# Reshaping a minibinder against NirD

The binder in this study covered a patch of strands and loops on NirD, the small subunit of a nitrite reductase from Alteromonadales. The patch offered exposed backbone for hydrogen bonding, several nonpolar side chains and a scattering of charges.

Target sequence: MTTLAYADEQLSTATQSQRWVDICRQDQLIEDTGVAALLENGKQVAIFQLALKAQQIYAVSNFDPIGQANVLYRGIVGCVNSEPVVASPLFKQPFSLIDGRCVTDESISISVYPTRINDGKVQLLISD

Starting binder, 64 residues: MLKIEYSKEEAKDWVEIIIENYFEDKDSEEAKLLRQKAETMTEEEVKDFMKFVNSFIRDNYLIR

Predicted complex (target, then binder):
Amino acid sequence: MTTLAYADEQLSTATQSQRWVDICRQDQLIEDTGVAALLENGKQVAIFQLALKAQQIYAVSNFDPIGQANVLYRGIVGCVNSEPVVASPLFKQPFSLIDGRCVTDESISISVYPTRINDGKVQLLISD
Amino acid sequence: MLKIEYSKEEAKDWVEIIIENYFEDKDSEEAKLLRQKAETMTEEEVKDFMKFVNSFIRDNYLIR
Repeated sequence: MTTLAYADEQLSTATQSQRWVDICRQDQLIEDTGVAALLENGKQVAIFQLALKAQQIYAVSNFDPIGQANVLYRGIVGCVNSEPVVASPLFKQPFSLIDGRCVTDESISISVYPTRINDGKVQLLISD
Repeated sequence: MLKIEYSKEEAKDWVEIIIENYFEDKDSEEAKLLRQKAETMTEEEVKDFMKFVNSFIRDNYLIR
């Protein structure tokens, strides 16, 4: 009961406890070169701005679960079948920037973070 | 903590990782060109170099 109620409460309050966090200015991003940020919860995120997607900004976990290292910000960005991806510098495995799945092995995925631009700042939606 | 800027040494190390893991022929003319550019570039050129490498690898090894 308590564990289920706690989990349900966390799920139902996730949107209410979520907040937009300023990460950097948009003009600090370099097209197709990632940046890394360490969040207050200890997670590292990789953030990309893609020229091929009309300057759209994407944010994913920086942790490459195949390479077991926080390196995705140094990955190669591109598109596979019009879907934006980042491929690890270590193993060439492309991860979707939309939903985080590994395109070549859908049993593997990484977290993705909603992003937006607010007053020239890149913000990520973070759960407390 | 936010990591945006890369030093020339970081970019040189990165390019070797990319060549090692992406190139079929690590001693190709393309690999030699990338190494030479990484060695001769200035710190101010690092951002443009990394963008060039990303585009080169994307166009030759990721988009199939």

Every structure and binding outcome described here was computed rather than measured. Each trial altered the best design so far, called the incumbent, and was judged against it. All changes were made in the binder.

## Trial 1: Y6L

Binder Y6, in the N-terminal loop, packed against target T33 and Y73 and hydrogen-bonded to the backbone of target G34. With Y6L, binding was expected to increase, and the variant became the incumbent.

Leucine gave up the hydrogen bond and T33, kept Y73 and added target R74. A smaller nonpolar side chain may have settled more easily against these two neighbours.

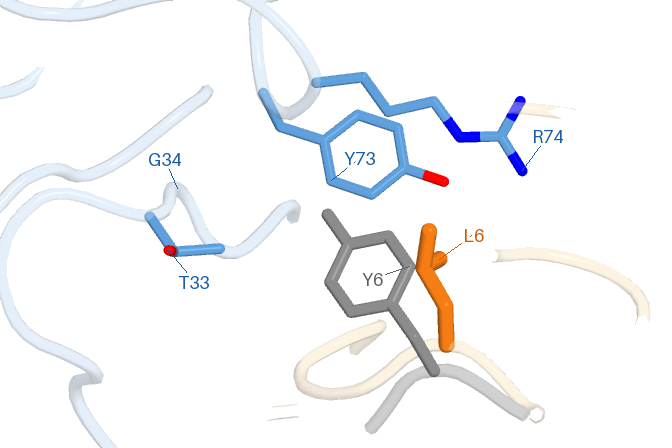
Y6L beside target T33, G34, Y73 and R74, with the old side chain gray, the new one orange and target residues blue. In every panel, a dashed line is a polar contact in that particular model; only those that persist from model to model count as bonds in the text.

## Trial 2: N21F+Y22F+M50E

In helix 1, N21 touched target L90 and hydrogen-bonded to the backbone of P89. Y22 lay against target I76, P89 and K92 and bonded to the backbone of S88. M50, in helix 3, touched target T33. Following these changes, the modelled complex was far less stable.

No reliable placement emerged. Both phenylalanines removed polar groups, a plausible cost, but the three changes could not be separated.

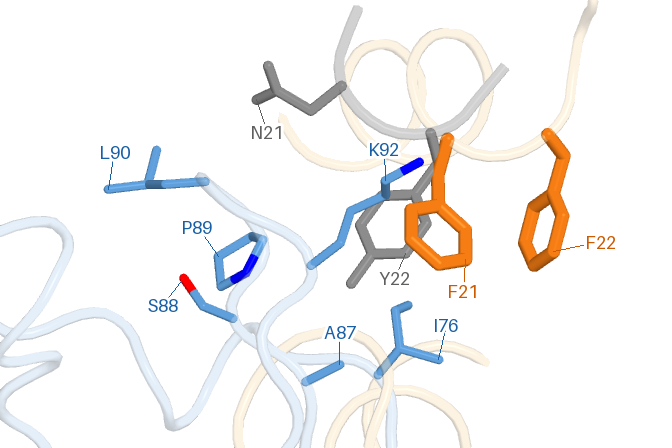
N21F and Y22F, overlaid on the earlier pose, near target I76, S88, P89 and L90.

## Trial 3: K3W+L6F+I18F

Loop residue K3 paired its backbone with target A36 and touched Y73. L6 contacted target Y73 and R74, while I18, in helix 1, rested on target I76 and P89. With this trio, the predicted association deteriorated.

W3 kept the backbone bond and spread over target A36, A37, L38 and Q44, and F18 kept both partners. However, positions 3 and 6 both lost target Y73, and binder W14 lost its bond to the R74 backbone. The added bulk may have shifted the fit.

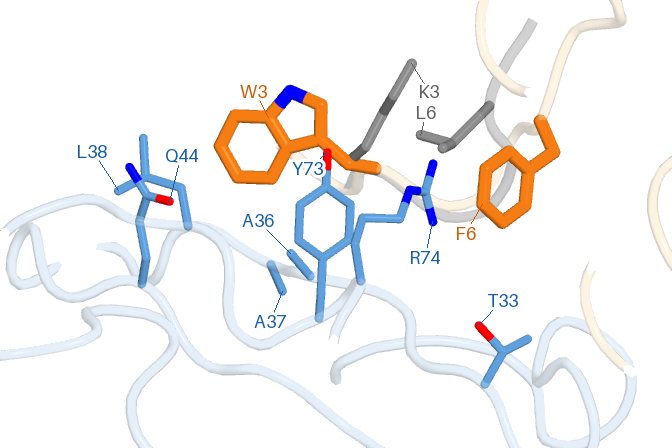
K3W and L6F near target A36, L38, Y73 and R74.

## Trial 4: W14T

W14, in helix 1, packed on target R74 and hydrogen-bonded to its backbone. The binder bearing W14T was predicted to engage less tightly than the incumbent.

Threonine still touched and bonded to R74, and binder N54 gained bonds to the target backbone. Yet binder L6, I18 and R58 each lost a packing partner, suggesting that the broad indole ring had helped to seat the surrounding interface.

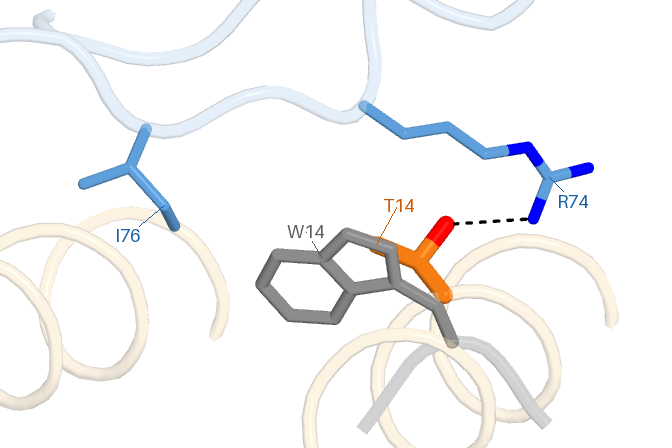
W14T beside target R74 and I76.

## Trial 5: E10W+Y22D+N54L

E10, in helix 1, only grazed target R74, and Y22 lay on target I76, P89 and K92 while bonding to S88. N54, in helix 3, touched target D32 and I76 and bonded to the backbone of V77. Predicted affinity fell steeply.

The variant had no dependable pose. Aspartate put a charge beside nonpolar surface, and leucine could not supply a side-chain hydrogen bond, but any of the three changes might have been responsible.

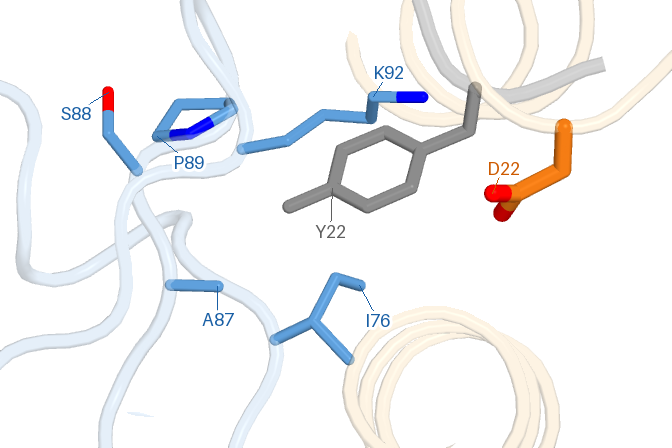
Y22D, overlaid on the earlier pose, near target I76, S88, P89 and K92.

## Trial 6: R58V

R58, in helix 3, formed a salt bridge with target D32 and packed on L52 and G78. With R58V, modelled engagement remained about steady, and the incumbent was retained.

Valine merely brushed target I76, V77 and G78. The salt bridge apparently added little, as often happens when water competes for both charges.

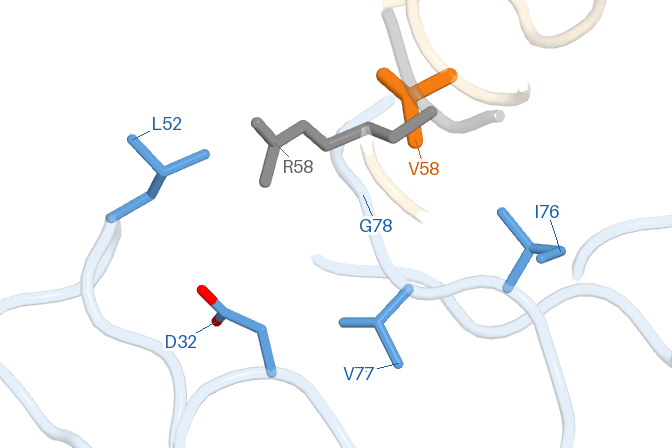
R58V near target D32, L52, I76, V77 and G78.

## Trial 7: E10L

Binder E10 made only marginal contact with target R74. With leucine in its place, binding was expected to decrease sharply.

The binder could no longer be placed with confidence, which so faint a contact did not explain. Glutamate may have supported the helix or attracted the arginine from a distance.

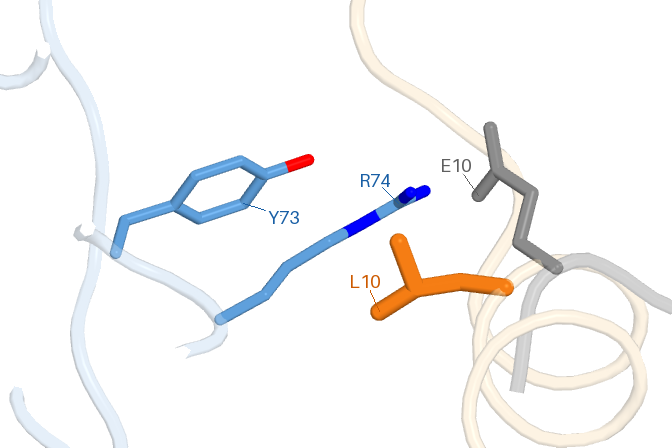
E10L, overlaid on the earlier pose, near target Y73 and R74.

## Trial 8: N21R

N21 touched target L90 and hydrogen-bonded to the backbone of P89. Following N21R, the computed complex was much less stable.

R21 still touched L90 and formed bonds with its backbone and with target K92. The P89 bond disappeared, however, and binder Y22 lost its packing on P89, as did L6 on target R74. A short amide probably fitted this loop better than a bulkier side chain.

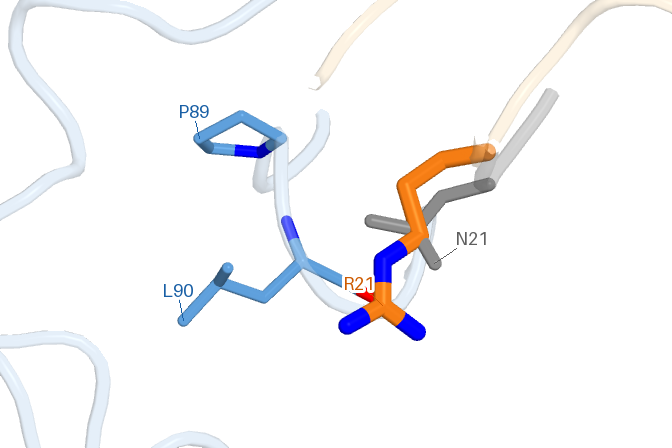
N21R beside target P89 and L90.

## Trial 9: L2P+E10Q+K47M

L2, in the N-terminal loop, packed on target C24 and A37. E10 grazed target R74, and K47, in helix 3, touched target I30. With these changes, the predicted association deteriorated severely.

No trustworthy pose was found. Proline may have distorted the backbone next to the bond between binder K3 and target A36, but two charges, including that of E10, were removed at the same time.

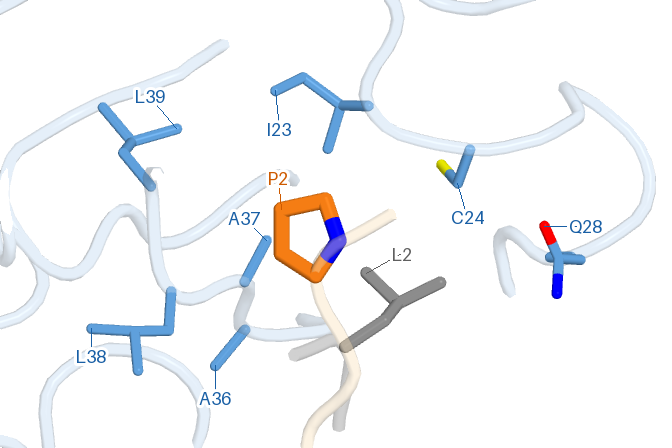
L2P near target C24, Q28, A36 and A37.

## Trial 10: K3R

K3 shared a backbone hydrogen bond with target A36 and leaned on Y73. The binder bearing K3R was predicted to engage less tightly than the incumbent.

Arginine preserved the charge but scarcely reached A36, and both interactions were lost. W3 had also left target Y73, so lysine's slender chain may have suited that contact particularly well.

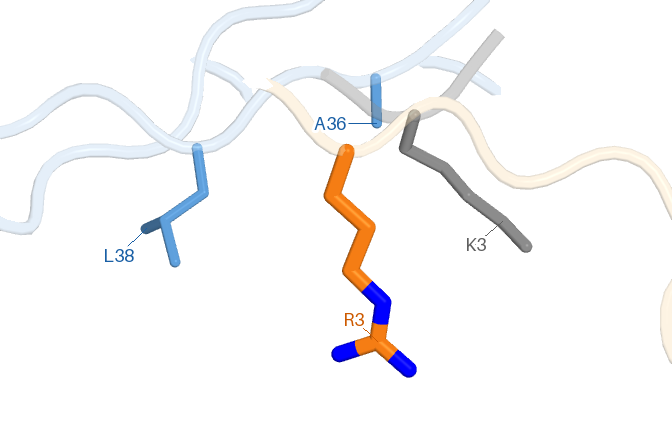
K3R near target A36 and L38, with the old binder overlaid on the new pose.

## Trial 11: Y22P

Y22 covered target I76, P89 and K92 and bonded to the backbone of S88. For Y22P, the affinity prediction dropped a long way.

The pose became uncertain. Proline offered neither an aromatic ring nor a hydroxyl, and it may also have disrupted helix 1.

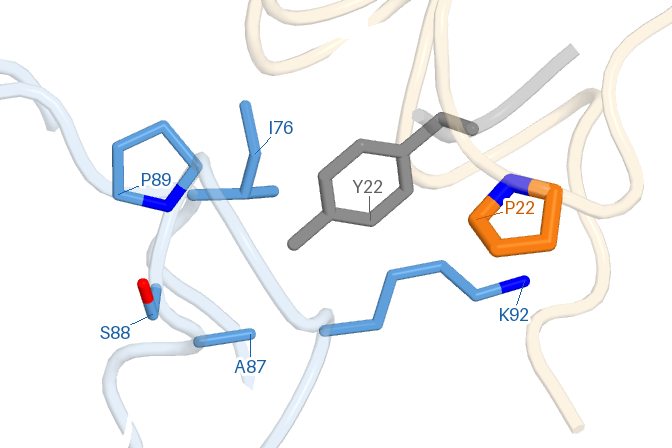
Y22P, overlaid on the earlier pose, near target I76, S88, P89 and K92.

## Trial 12: I57W

I57, in helix 3, packed on target I76. With I57W, modelled engagement faded drastically.

No convincing binding arrangement remained. Binder I18, Y22 and N54 also converged on target I76, so there was probably too little room for tryptophan.

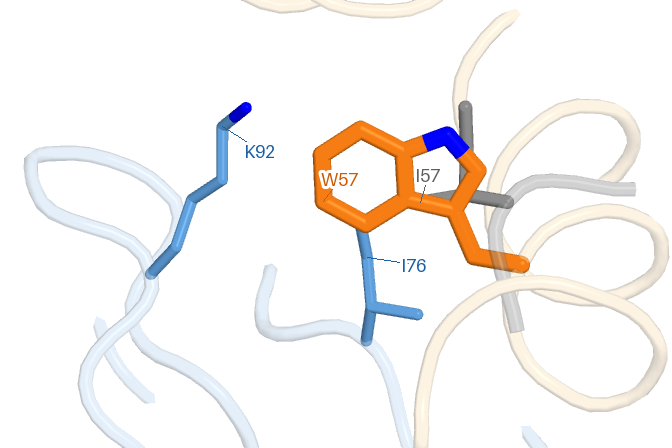
I57W near target I76 and K92.

## Trial 13: I4M+E10L+I18F

Loop residue I4 touched target Q28 and V35, E10 grazed target R74, and I18 rested on target I76 and P89. With all three replaced, binding was expected to decrease greatly.

The model gave no reliable placement. E10L alone had done the same, so little could be learned about I4M or I18F.

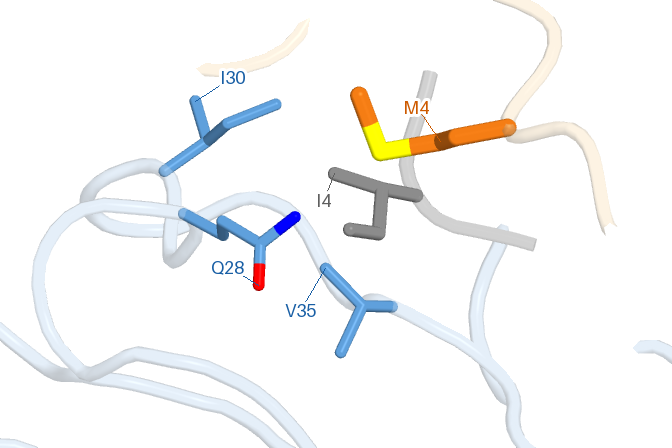
I4M, overlaid on the earlier pose, near target Q28, I30 and V35.

## Trial 14: E5G

E5, in the N-terminal loop, made only glancing contact with target I30. Following E5G, the predicted complex was more stable, and this variant became the incumbent, carrying Y6L with it.

Glycine was equally peripheral, but binder L2 gained packing on target V35, and N21 gained a bond to the backbone of target L90. Added flexibility may have let the loop settle. Shedding a negative charge near target E31 and D32 could also have helped.

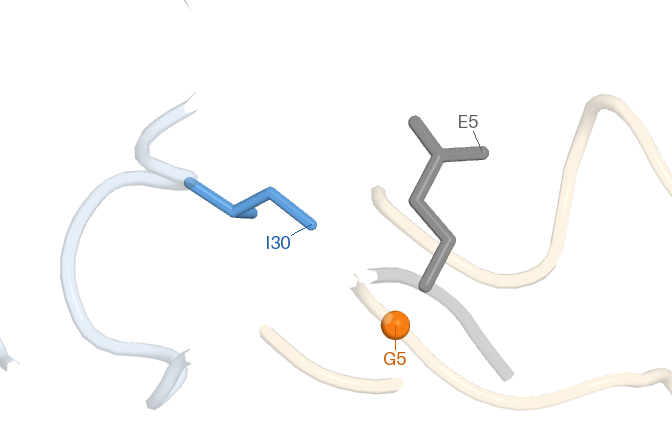
E5G beside target I30.

## Trial 15: Y22L

Y22 packed on target I76, P89 and K92 and bonded to the backbone of S88. With Y22L, the modelled association deteriorated badly.

Leucine is nonpolar and favours helices, yet no credible pose resulted. Like the phenylalanine, aspartate and proline tried here, it lacked tyrosine's combination of ring and hydroxyl, which this site appeared to require.

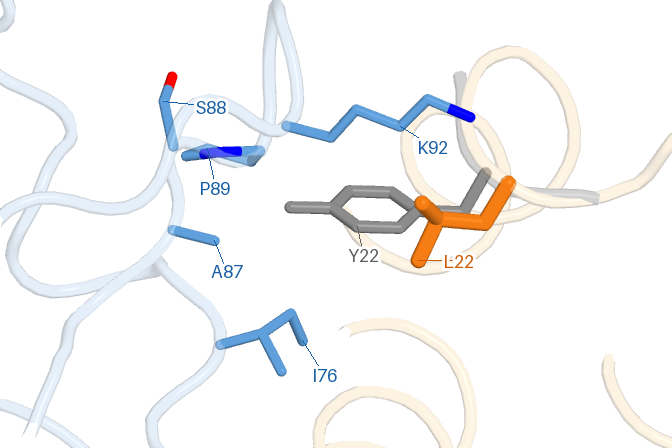
Y22L, overlaid on the earlier pose, near target I76, S88, P89 and K92.

## Trial 16: I4S+M50R+R64Q

I4 now packed on target Q28, I30 and V35, and M50 on target T33. R64, at the C-terminus, skimmed target C79, V80 and N81. The binder bearing these changes was predicted to engage more tightly, and it became the incumbent.

All three new residues touched the target only lightly. Around them, binder L2 gained target Q28, L6 moved from target Y73 and R74 to I30, and E10 gained a hydrogen bond to R74 involving backbone. Binder M1 lost its backbone pairing with target L38. The gain may have come from repacking of the N-terminal loop, though no single change could be credited.

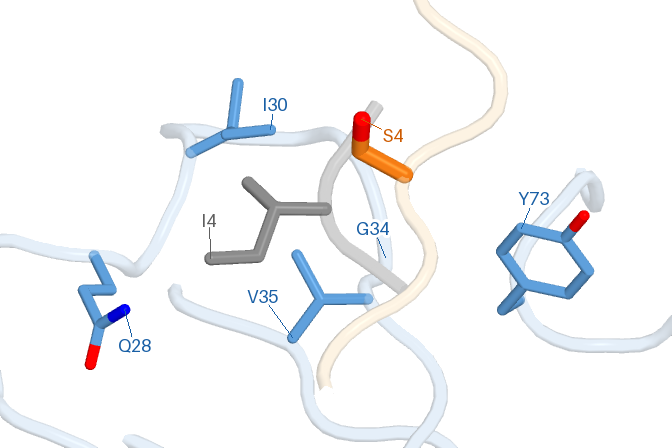
I4S near target Q28, I30, G34, V35 and Y73.

## The resulting design

The best design overall came from trial 16 and carried I4S+E5G+Y6L+M50R+R64Q. Its interface was modelled with confidence, and its predicted binding was far better than that of the starting binder.

Final sequence: MLKSGLSKEEAKDWVEIIIENYFEDKDSEEAKLLRQKAETMTEEEVKDFRKFVNSFIRDNYLIQ

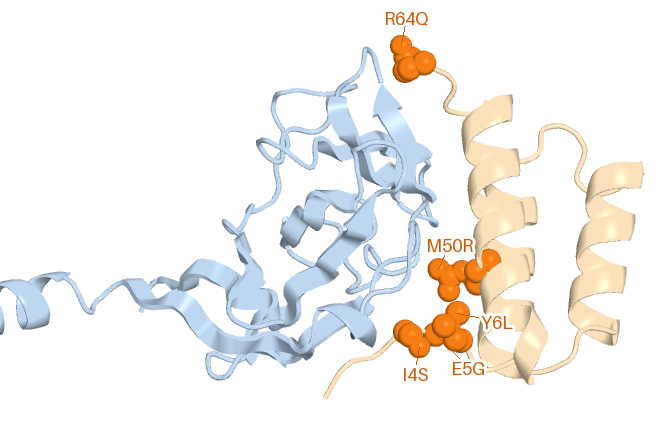
The whole final complex, with the target pale blue, the binder pale orange and side chains that differ from the start as orange spheres.

## What the target wants from a binder

The predictions favoured a close-fitting core around target I76 and P89. Binder I17, I18 and I57 supplied aliphatic packing there, Y22 a ring and hydroxyl, and N21 and N54 short amides suited to exposed backbone. Beside target R74, they favoured the large ring of W14 and the glutamate at position 10, despite its modest contact.

In the N-terminal loop, the favoured design kept L2 against target C24, Q28 and V35, and K3 against target A36 and Y73. Smaller residues were accepted at positions 4 to 6, although serine at 4 was tested only alongside other changes. The salt bridge from binder R58 appeared dispensable.

The models argued against replacing Y22, putting leucine at 10, shrinking W14, crowding position 57 with tryptophan, or placing arginine at 3 or 21. Overall, they favoured preserving the helical core and adjusting the loop at its edge.